Substitutions in a nanobody designed against a DUF3263 domain-containing protein

The target was a DUF3263 domain-containing protein from Mycobacteriaceae.

Target sequence: MDSFERVLLKFVLAWAPYGGPREDDVWLEFGMTAEQLCVRFARIVAGQIPKARALSAADRCLLERACRYLRHQRESGKRRA

Starting nanobody sequence, numbered sequentially: EVQLLESGGGEVQPGGSLRLSCAASGFDSDIHRLSWYRQAPGKQREWVSYIRLLNRTNYAESVKGRFTISRDNAKNTLYLQMSSLRAEDTAVYYCAKSKYFGGRPPLQEENLVWGQGTLVTVKP

Every structure and every effect on binding described here came from computation rather than experiment.

(1) Predicted affinity for the target decreased following I31V and H32Y, with the starting design as the parent sequence. In CDR1, Val31 kept the contact of Ile31 with target Lys10 and added target Phe11, while neither His32 nor Tyr32 engaged the target steadily. Binder Arg56 also gained a salt bridge to target Glu29. These contacts did not explain the decline, and the parent sequence was retained.

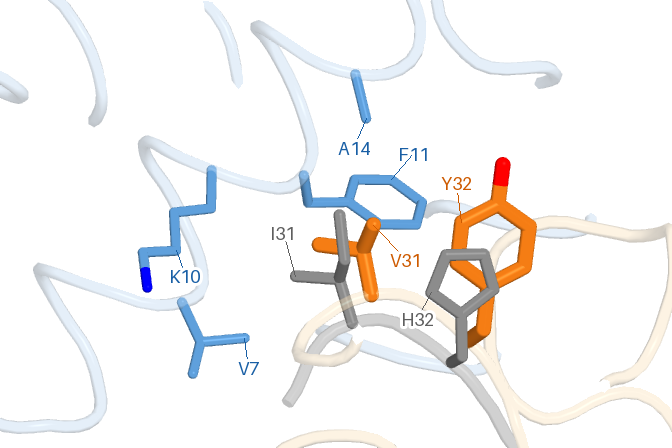
I31V and H32Y near target Val7, Lys10, Phe11 and Ala14, with old side chains gray, new ones orange and target residues blue. Dashes in these pictures mark polar contacts in a single prediction; the description keeps to bonds found in a majority of the models.

(2) For this binder, D28W with R56Y was predicted to hinder binding severely. Binder Asp28 had formed a salt bridge with target Lys10, and binder Arg56 a hydrogen bond to the backbone of target Glu29. The variant could not be placed reliably on the target. Bulky aromatic rings may have suited these polar contacts poorly.

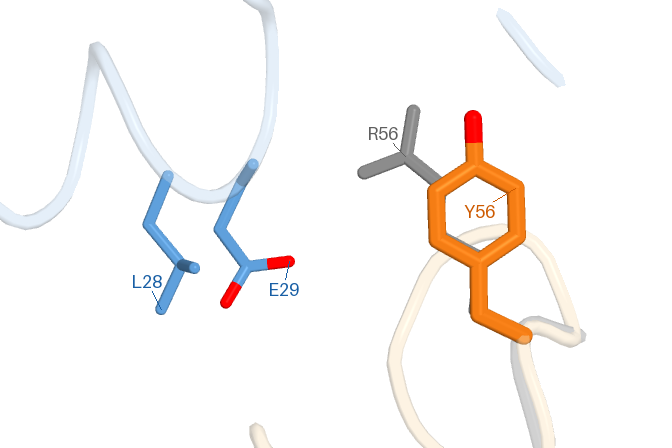
R56Y, overlaid on the parent pose, beside target Leu28 and Glu29.

(3) With R52Y and L54Y, the modelled complex seemed much more loosely bound. In the parent CDR2, Arg52 had paired with target Glu29, and Leu54 had rested against target Phe4 and Val7. No dependable binding geometry emerged. A tyrosine hydroxyl could be costly to bury in that nonpolar patch, although neither substitution was tested alone.

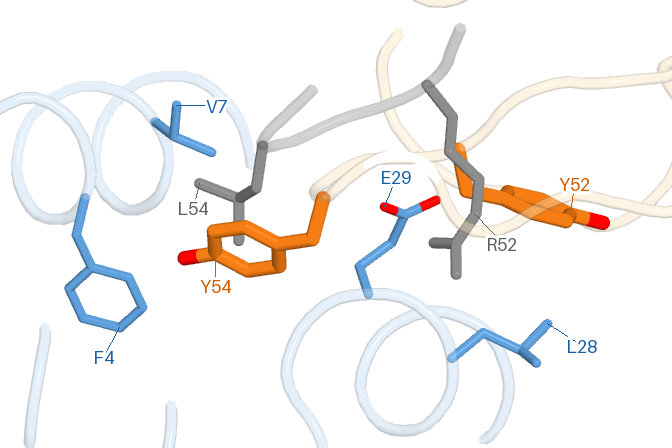
L54Y and R52Y with target Phe4, Val7, Leu28 and Glu29.

(4) Once L53F and F101I were introduced, the computed interaction weakened sharply. Binder Leu53 had lain against target Val7, Phe11 and Glu29, and binder Phe101 against target Ala14, Trp15 and Tyr18. The variant's position was uncertain. Since both replacements were hydrophobic, a mismatch of shape was more plausible than one of polarity.

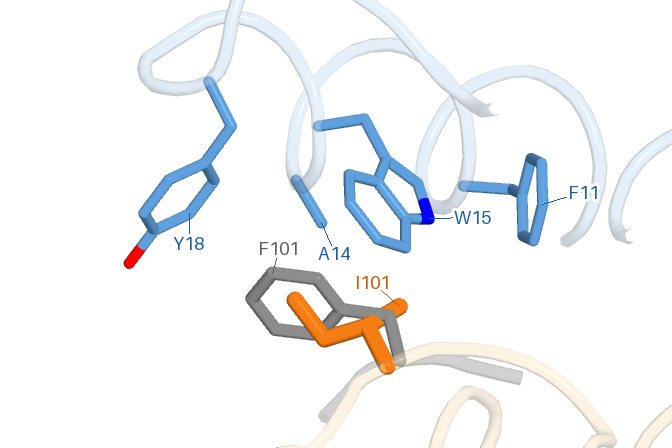
F101I beside target Phe11, Ala14, Trp15 and Tyr18.

(5) Given F101P, predicted binding rose. In CDR3, Pro101 kept the contacts of Phe101 with target Ala14 and Trp15, added target Phe11, and formed a backbone hydrogen bond to Trp15. It gave up target Tyr18, but neighboring binder Tyr100 now lay against both Trp15 and Tyr18. Binder Ile31 reached target Val7, while binder Asp28 lost its salt bridge to target Lys10. The compact, rigid proline probably helped the loop settle against this aromatic surface. This variant became the parent sequence.

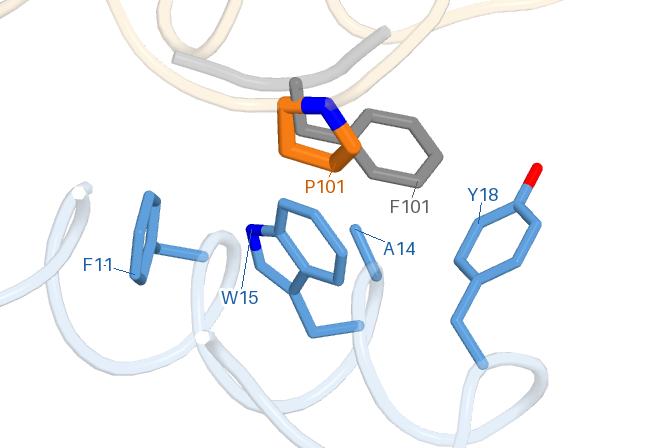
F101P beside target Phe11, Ala14, Trp15 and Tyr18.

(6) R56Y with P101W was modelled as a probable large impairment. Binder Arg56 had only grazed target Leu28 and Glu29, whereas binder Pro101 had fitted against target Phe11, Ala14 and Trp15. No trustworthy arrangement was obtained. Tryptophan may have been too large for the proline site, but a contribution from R56Y could not be excluded.

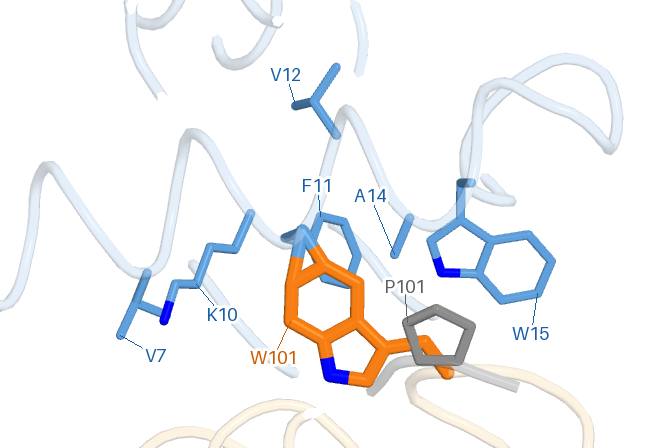
P101W among target Val7, Lys10, Phe11, Val12, Ala14 and Trp15.

(7) Relative to the parent sequence, expected affinity was roughly maintained following R104S. In CDR3, Arg104 had formed salt bridges with target Asp24 and Asp25 and leaned on target Leu28, but also lay near positively charged target Arg22. Ser104 merely brushed Arg22 and Asp25, and binder Leu53 gained contact with target Phe30. Relief of repulsion may have offset the lost attraction. The substitution was not kept.

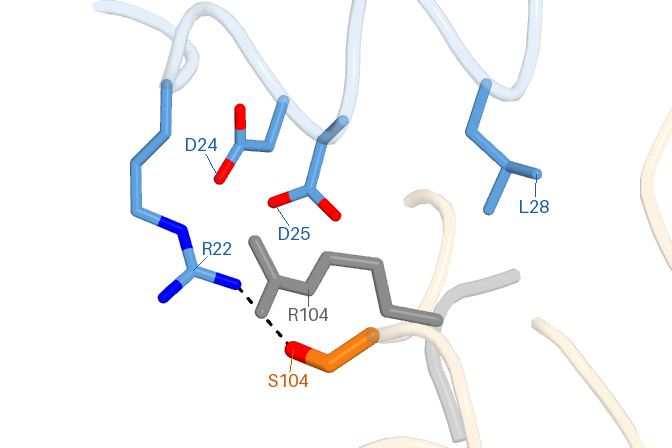
R104S with target Arg22, Asp24, Asp25 and Leu28.

(8) R52K with Y100G greatly hindered predicted binding. Binder Arg52 had paired with target Glu29, and binder Tyr100 had covered target Trp15 and Tyr18. The new contacts could not be assigned reliably. Lysine preserved the charge, whereas glycine removed the ring and would loosen the loop, making Y100G the likelier, though unproven, cause.

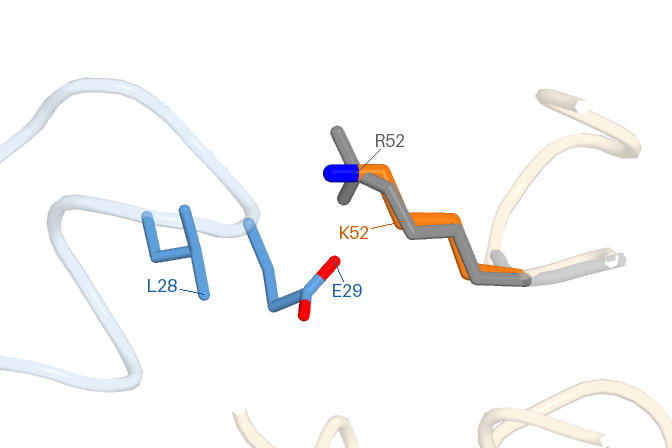
R52K beside target Leu28 and Glu29.

(9) With L54V, the computed complex seemed more loosely bound. Binder Leu54 had touched Phe4 and Val7 on the target's N-terminal helix, but Val54 made no persistent contact. Valine, shorter by one carbon, apparently could not reach this hydrophobic patch.

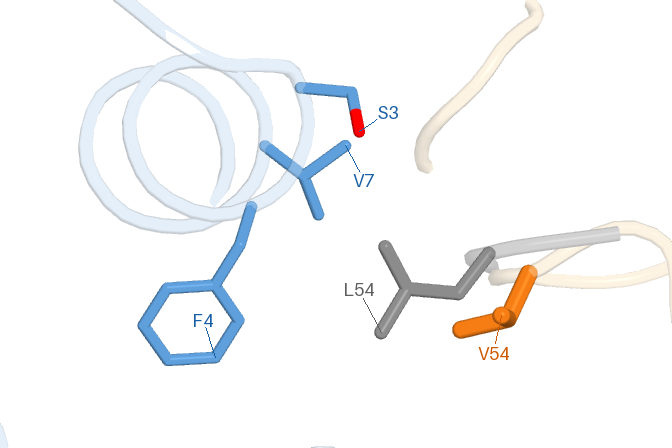
L54V near target Ser3, Phe4 and Val7.

(10) Once R52Y and G102D were introduced, the predicted interaction weakened greatly. Binder Arg52 had formed a salt bridge with target Glu29, and binder Gly102 had skimmed target Phe11 and Glu29. The variant had no well-defined placement. Asp102 might have crowded the loop or been repelled by Glu29, but its effect was inseparable from that of Tyr52.

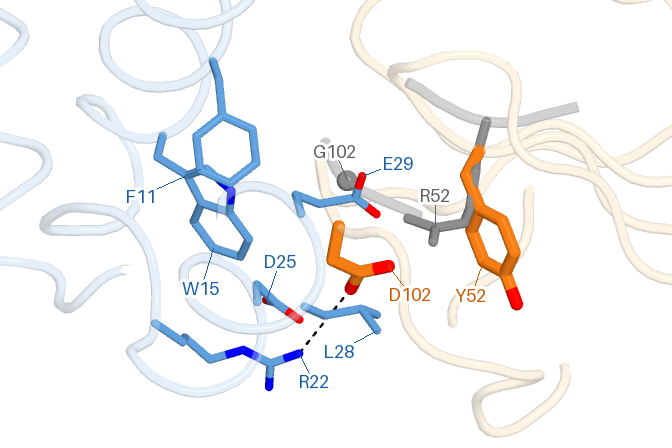
G102D and R52Y with target Phe11, Trp15, Arg22, Asp25, Leu28 and Glu29.

(11) Given R52G and Y100D, modelled binding dropped steeply. Binder Gly52 retained only a glancing contact with target Glu29, and binder Asp100 lost the tyrosine's hold on target Trp15 and Tyr18. Binder Ile31 and Pro101 separated from target Val7 and Phe11, respectively, and binder Gly103 lost its backbone hydrogen bond to Glu29. New salt bridges from binder Asp28 to target Lys10 and binder Arg33 to target Asp25 apparently did not compensate for the disturbed packing.

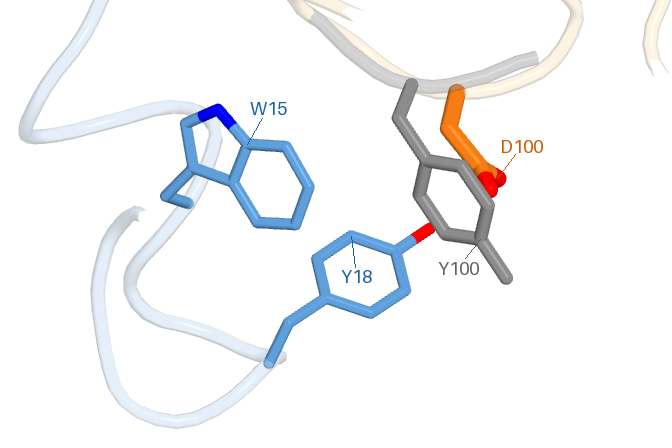
Y100D beside target Trp15 and Tyr18.

(12) I31L was computed to be a probable impairment. Binder Ile31 had contacted target Val7, Lys10 and Phe11, whereas Leu31 missed Val7. Binder Pro101 also lost Phe11, and binder Asp28 traded packing against Lys10 for a salt bridge. Because leucine and isoleucine are isomers, the position of the branch seemed to matter against this helix.

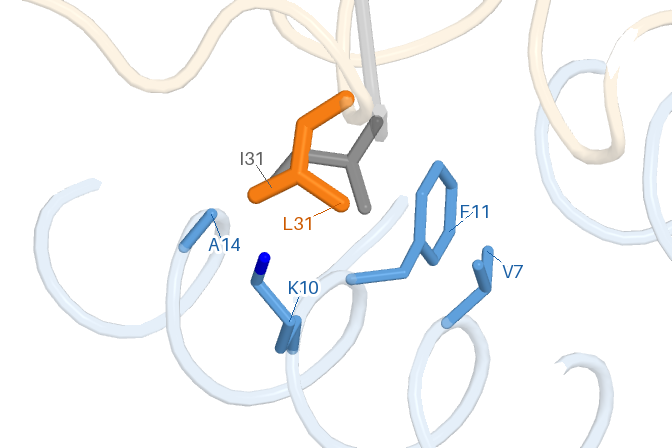
I31L with target Val7, Lys10, Phe11 and Ala14.

(13) Predicted affinity fell far below that of the parent sequence following D30Q and P101M. Binder Gln30 replaced a salt bridge to target Lys10 with a hydrogen bond and touched target Val7. Binder Met101 contacted target Ala14, Trp15 and Tyr18, as Phe101 once had, but lacked proline's backbone hydrogen bond and contact with target Phe11. Binder Tyr100 lost its aromatic partners, suggesting that the loop arrangement favored by proline had been undone, although D30Q may also have contributed.

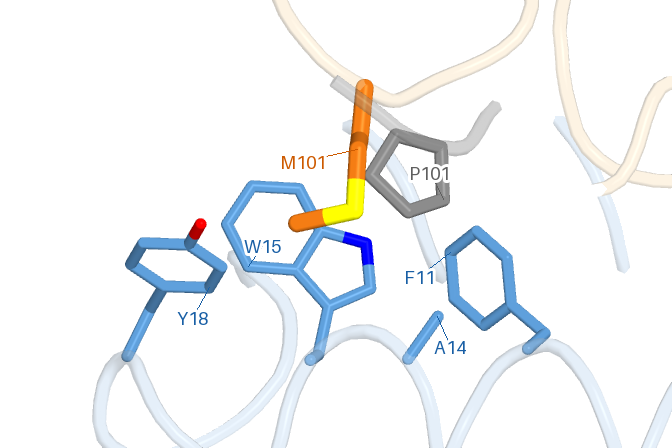
P101M beside target Phe11, Ala14, Trp15 and Tyr18.

(14) For this binder, I31F with L54I was expected to hinder binding strongly. Binder Ile31 and Leu54 had together covered target Phe4, Val7, Lys10 and Phe11 along one helix face. The variant's orientation remained unresolved. Extra bulk at position 31, altered branching at position 54, or both could have spoiled that fit.

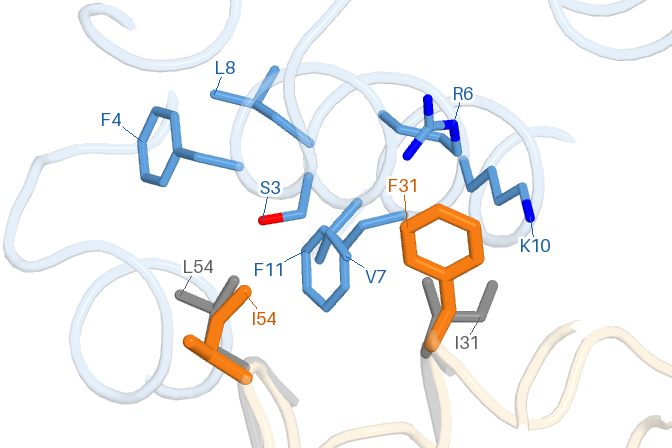
I31F and L54I, overlaid on the parent pose, with target Ser3, Phe4, Arg6, Val7, Leu8, Lys10 and Phe11.

(15) With L54F and P106A, the modelled complex seemed more tightly bound. Binder Phe54 preserved leucine's contacts with target Phe4 and Val7 and extended to target Phe30, while binder Arg56 gained a salt bridge to target Glu29. Neither Pro106 nor Ala106 in CDR3 engaged the target steadily. Fuller coverage of the hydrophobic patch was a plausible explanation, though an indirect effect of Ala106 remained possible. Both substitutions entered the parent sequence.

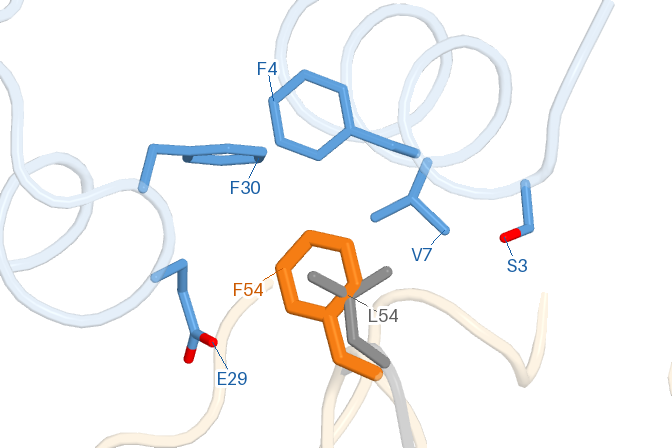
L54F with target Ser3, Phe4, Val7, Glu29 and Phe30.

(16) Once H32Y and L34M were introduced, the predicted interaction strengthened. Neither original CDR1 residue had made lasting contact with the target. Tyr32 only just reached target Ala14, and Met34 made no steady contact, so the interface offered little explanation. H32Y had also appeared in variant 1, suggesting that the accompanying substitutions mattered. Both changes were carried forward.

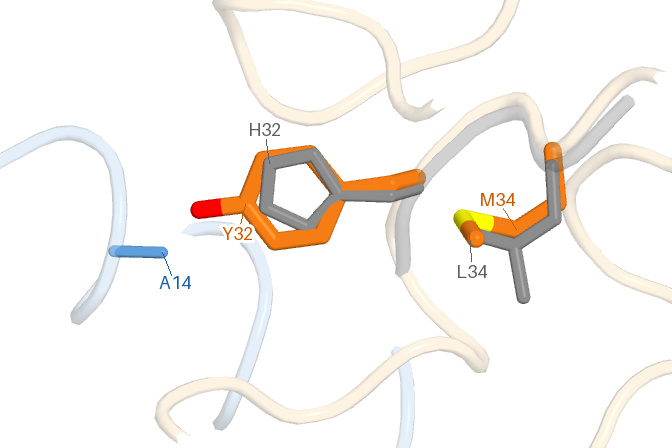
H32Y and L34M with target Ala14.

(17) Given R52E, computed binding stayed about level. Binder Arg52 had touched target Leu28 and paired with target Glu29, whereas Glu52 held neither. Binder Leu53 lost target Val7, and binder Arg104 its salt bridge to target Asp24, while binder Asp28 gained one to target Arg65. Tolerance of this charge reversal suggested that the Arg52 salt bridge was dispensable here, and cautioned against blaming earlier declines on its loss. The parent sequence was unchanged.

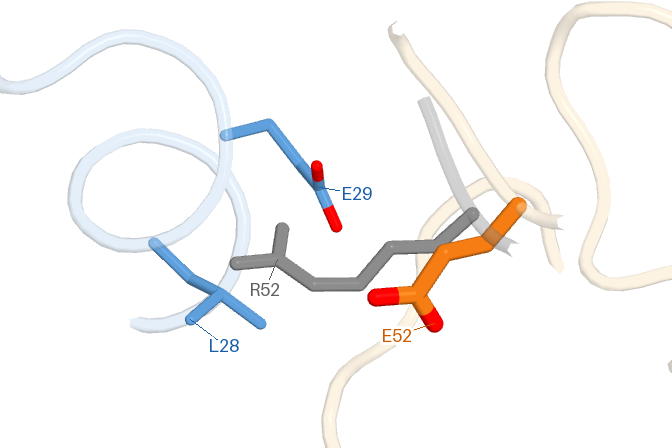
R52E beside target Leu28 and Glu29.

(18) L53I with G103F was a probable impairment in the prediction. Binder Ile53 kept leucine's contacts with target Val7, Phe11 and Glu29. Binder Phe103 preserved glycine's backbone hydrogen bond to Glu29 and reached target Leu28. However, binder Arg52 lost Leu28, binder Arg104 shifted toward target Trp15 and Arg22, and binder Pro101 lost its hydrogen bond to Trp15. The added ring may have displaced its neighbors, though it was not tested alone.

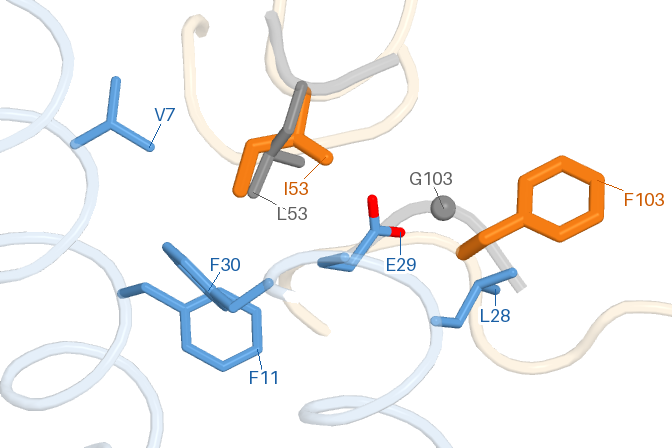
L53I and G103F with target Val7, Phe11, Leu28, Glu29 and Phe30.

(19) Against the parent sequence, expected affinity decreased greatly following L53H and Y100M. Binder His53 gained a hydrogen bond to target Glu29 but lost leucine's contact with target Phe11. Binder Met100 still touched target Trp15 and Tyr18. A polar group in a largely hydrophobic site, loss of the tyrosine ring, or both may have been responsible.

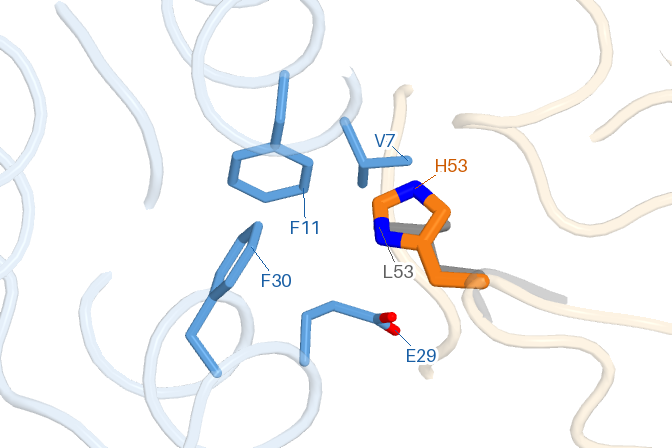
L53H with target Val7, Phe11, Glu29 and Phe30.

The best design was variant 16, which carried H32Y, L34M, L54F, F101P and P106A. It was predicted to bind far better than the starting design, with a confidently modelled interface.

Final sequence: EVQLLESGGGEVQPGGSLRLSCAASGFDSDIYRMSWYRQAPGKQREWVSYIRLFNRTNYAESVKGRFTISRDNAKNTLYLQMSSLRAEDTAVYYCAKSKYPGGRPALQEENLVWGQGTLVTVKP

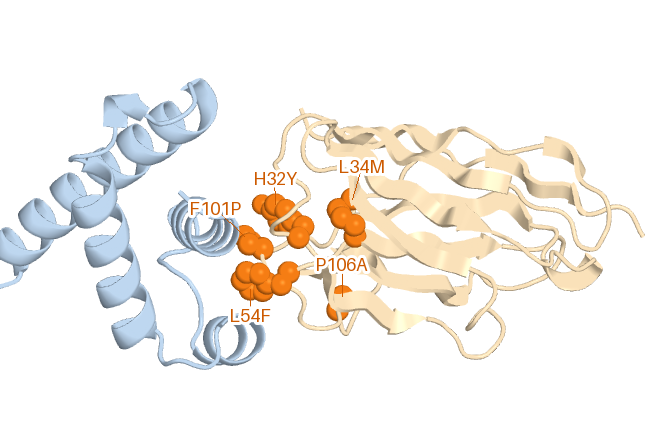
The final complex, with the target pale blue, the binder pale orange and side chains differing from the start as orange spheres.

Overall, the predictions favored closely fitted hydrophobic side chains along the target surface from Phe4 to Tyr18. The clearest preferences were proline at binder position 101, against target Phe11, Ala14 and Trp15, and isoleucine at binder position 31, against target Val7 and Lys10. Binder position 54 needed nonpolar reach, with phenylalanine extending to target Phe30. Binder Leu53 and Tyr100 completed this surface, although their importance was inferred only from paired substitutions.

Around this core, the favored design matched binder Asp30 with target Lys10, binder Arg52, Arg56 and the Gly103 backbone with target Glu29, and binder Arg104 with target Asp24 and Asp25. Arg52 and Arg104 could each be replaced with little predicted change, so shape appeared to matter more than those salt bridges. The predictions disfavored shortening binder residue 54 or moving the branch of residue 31 and, less certainly, placing histidine at 53, removing the ring at 100, or adding bulk or charge at 101 to 103.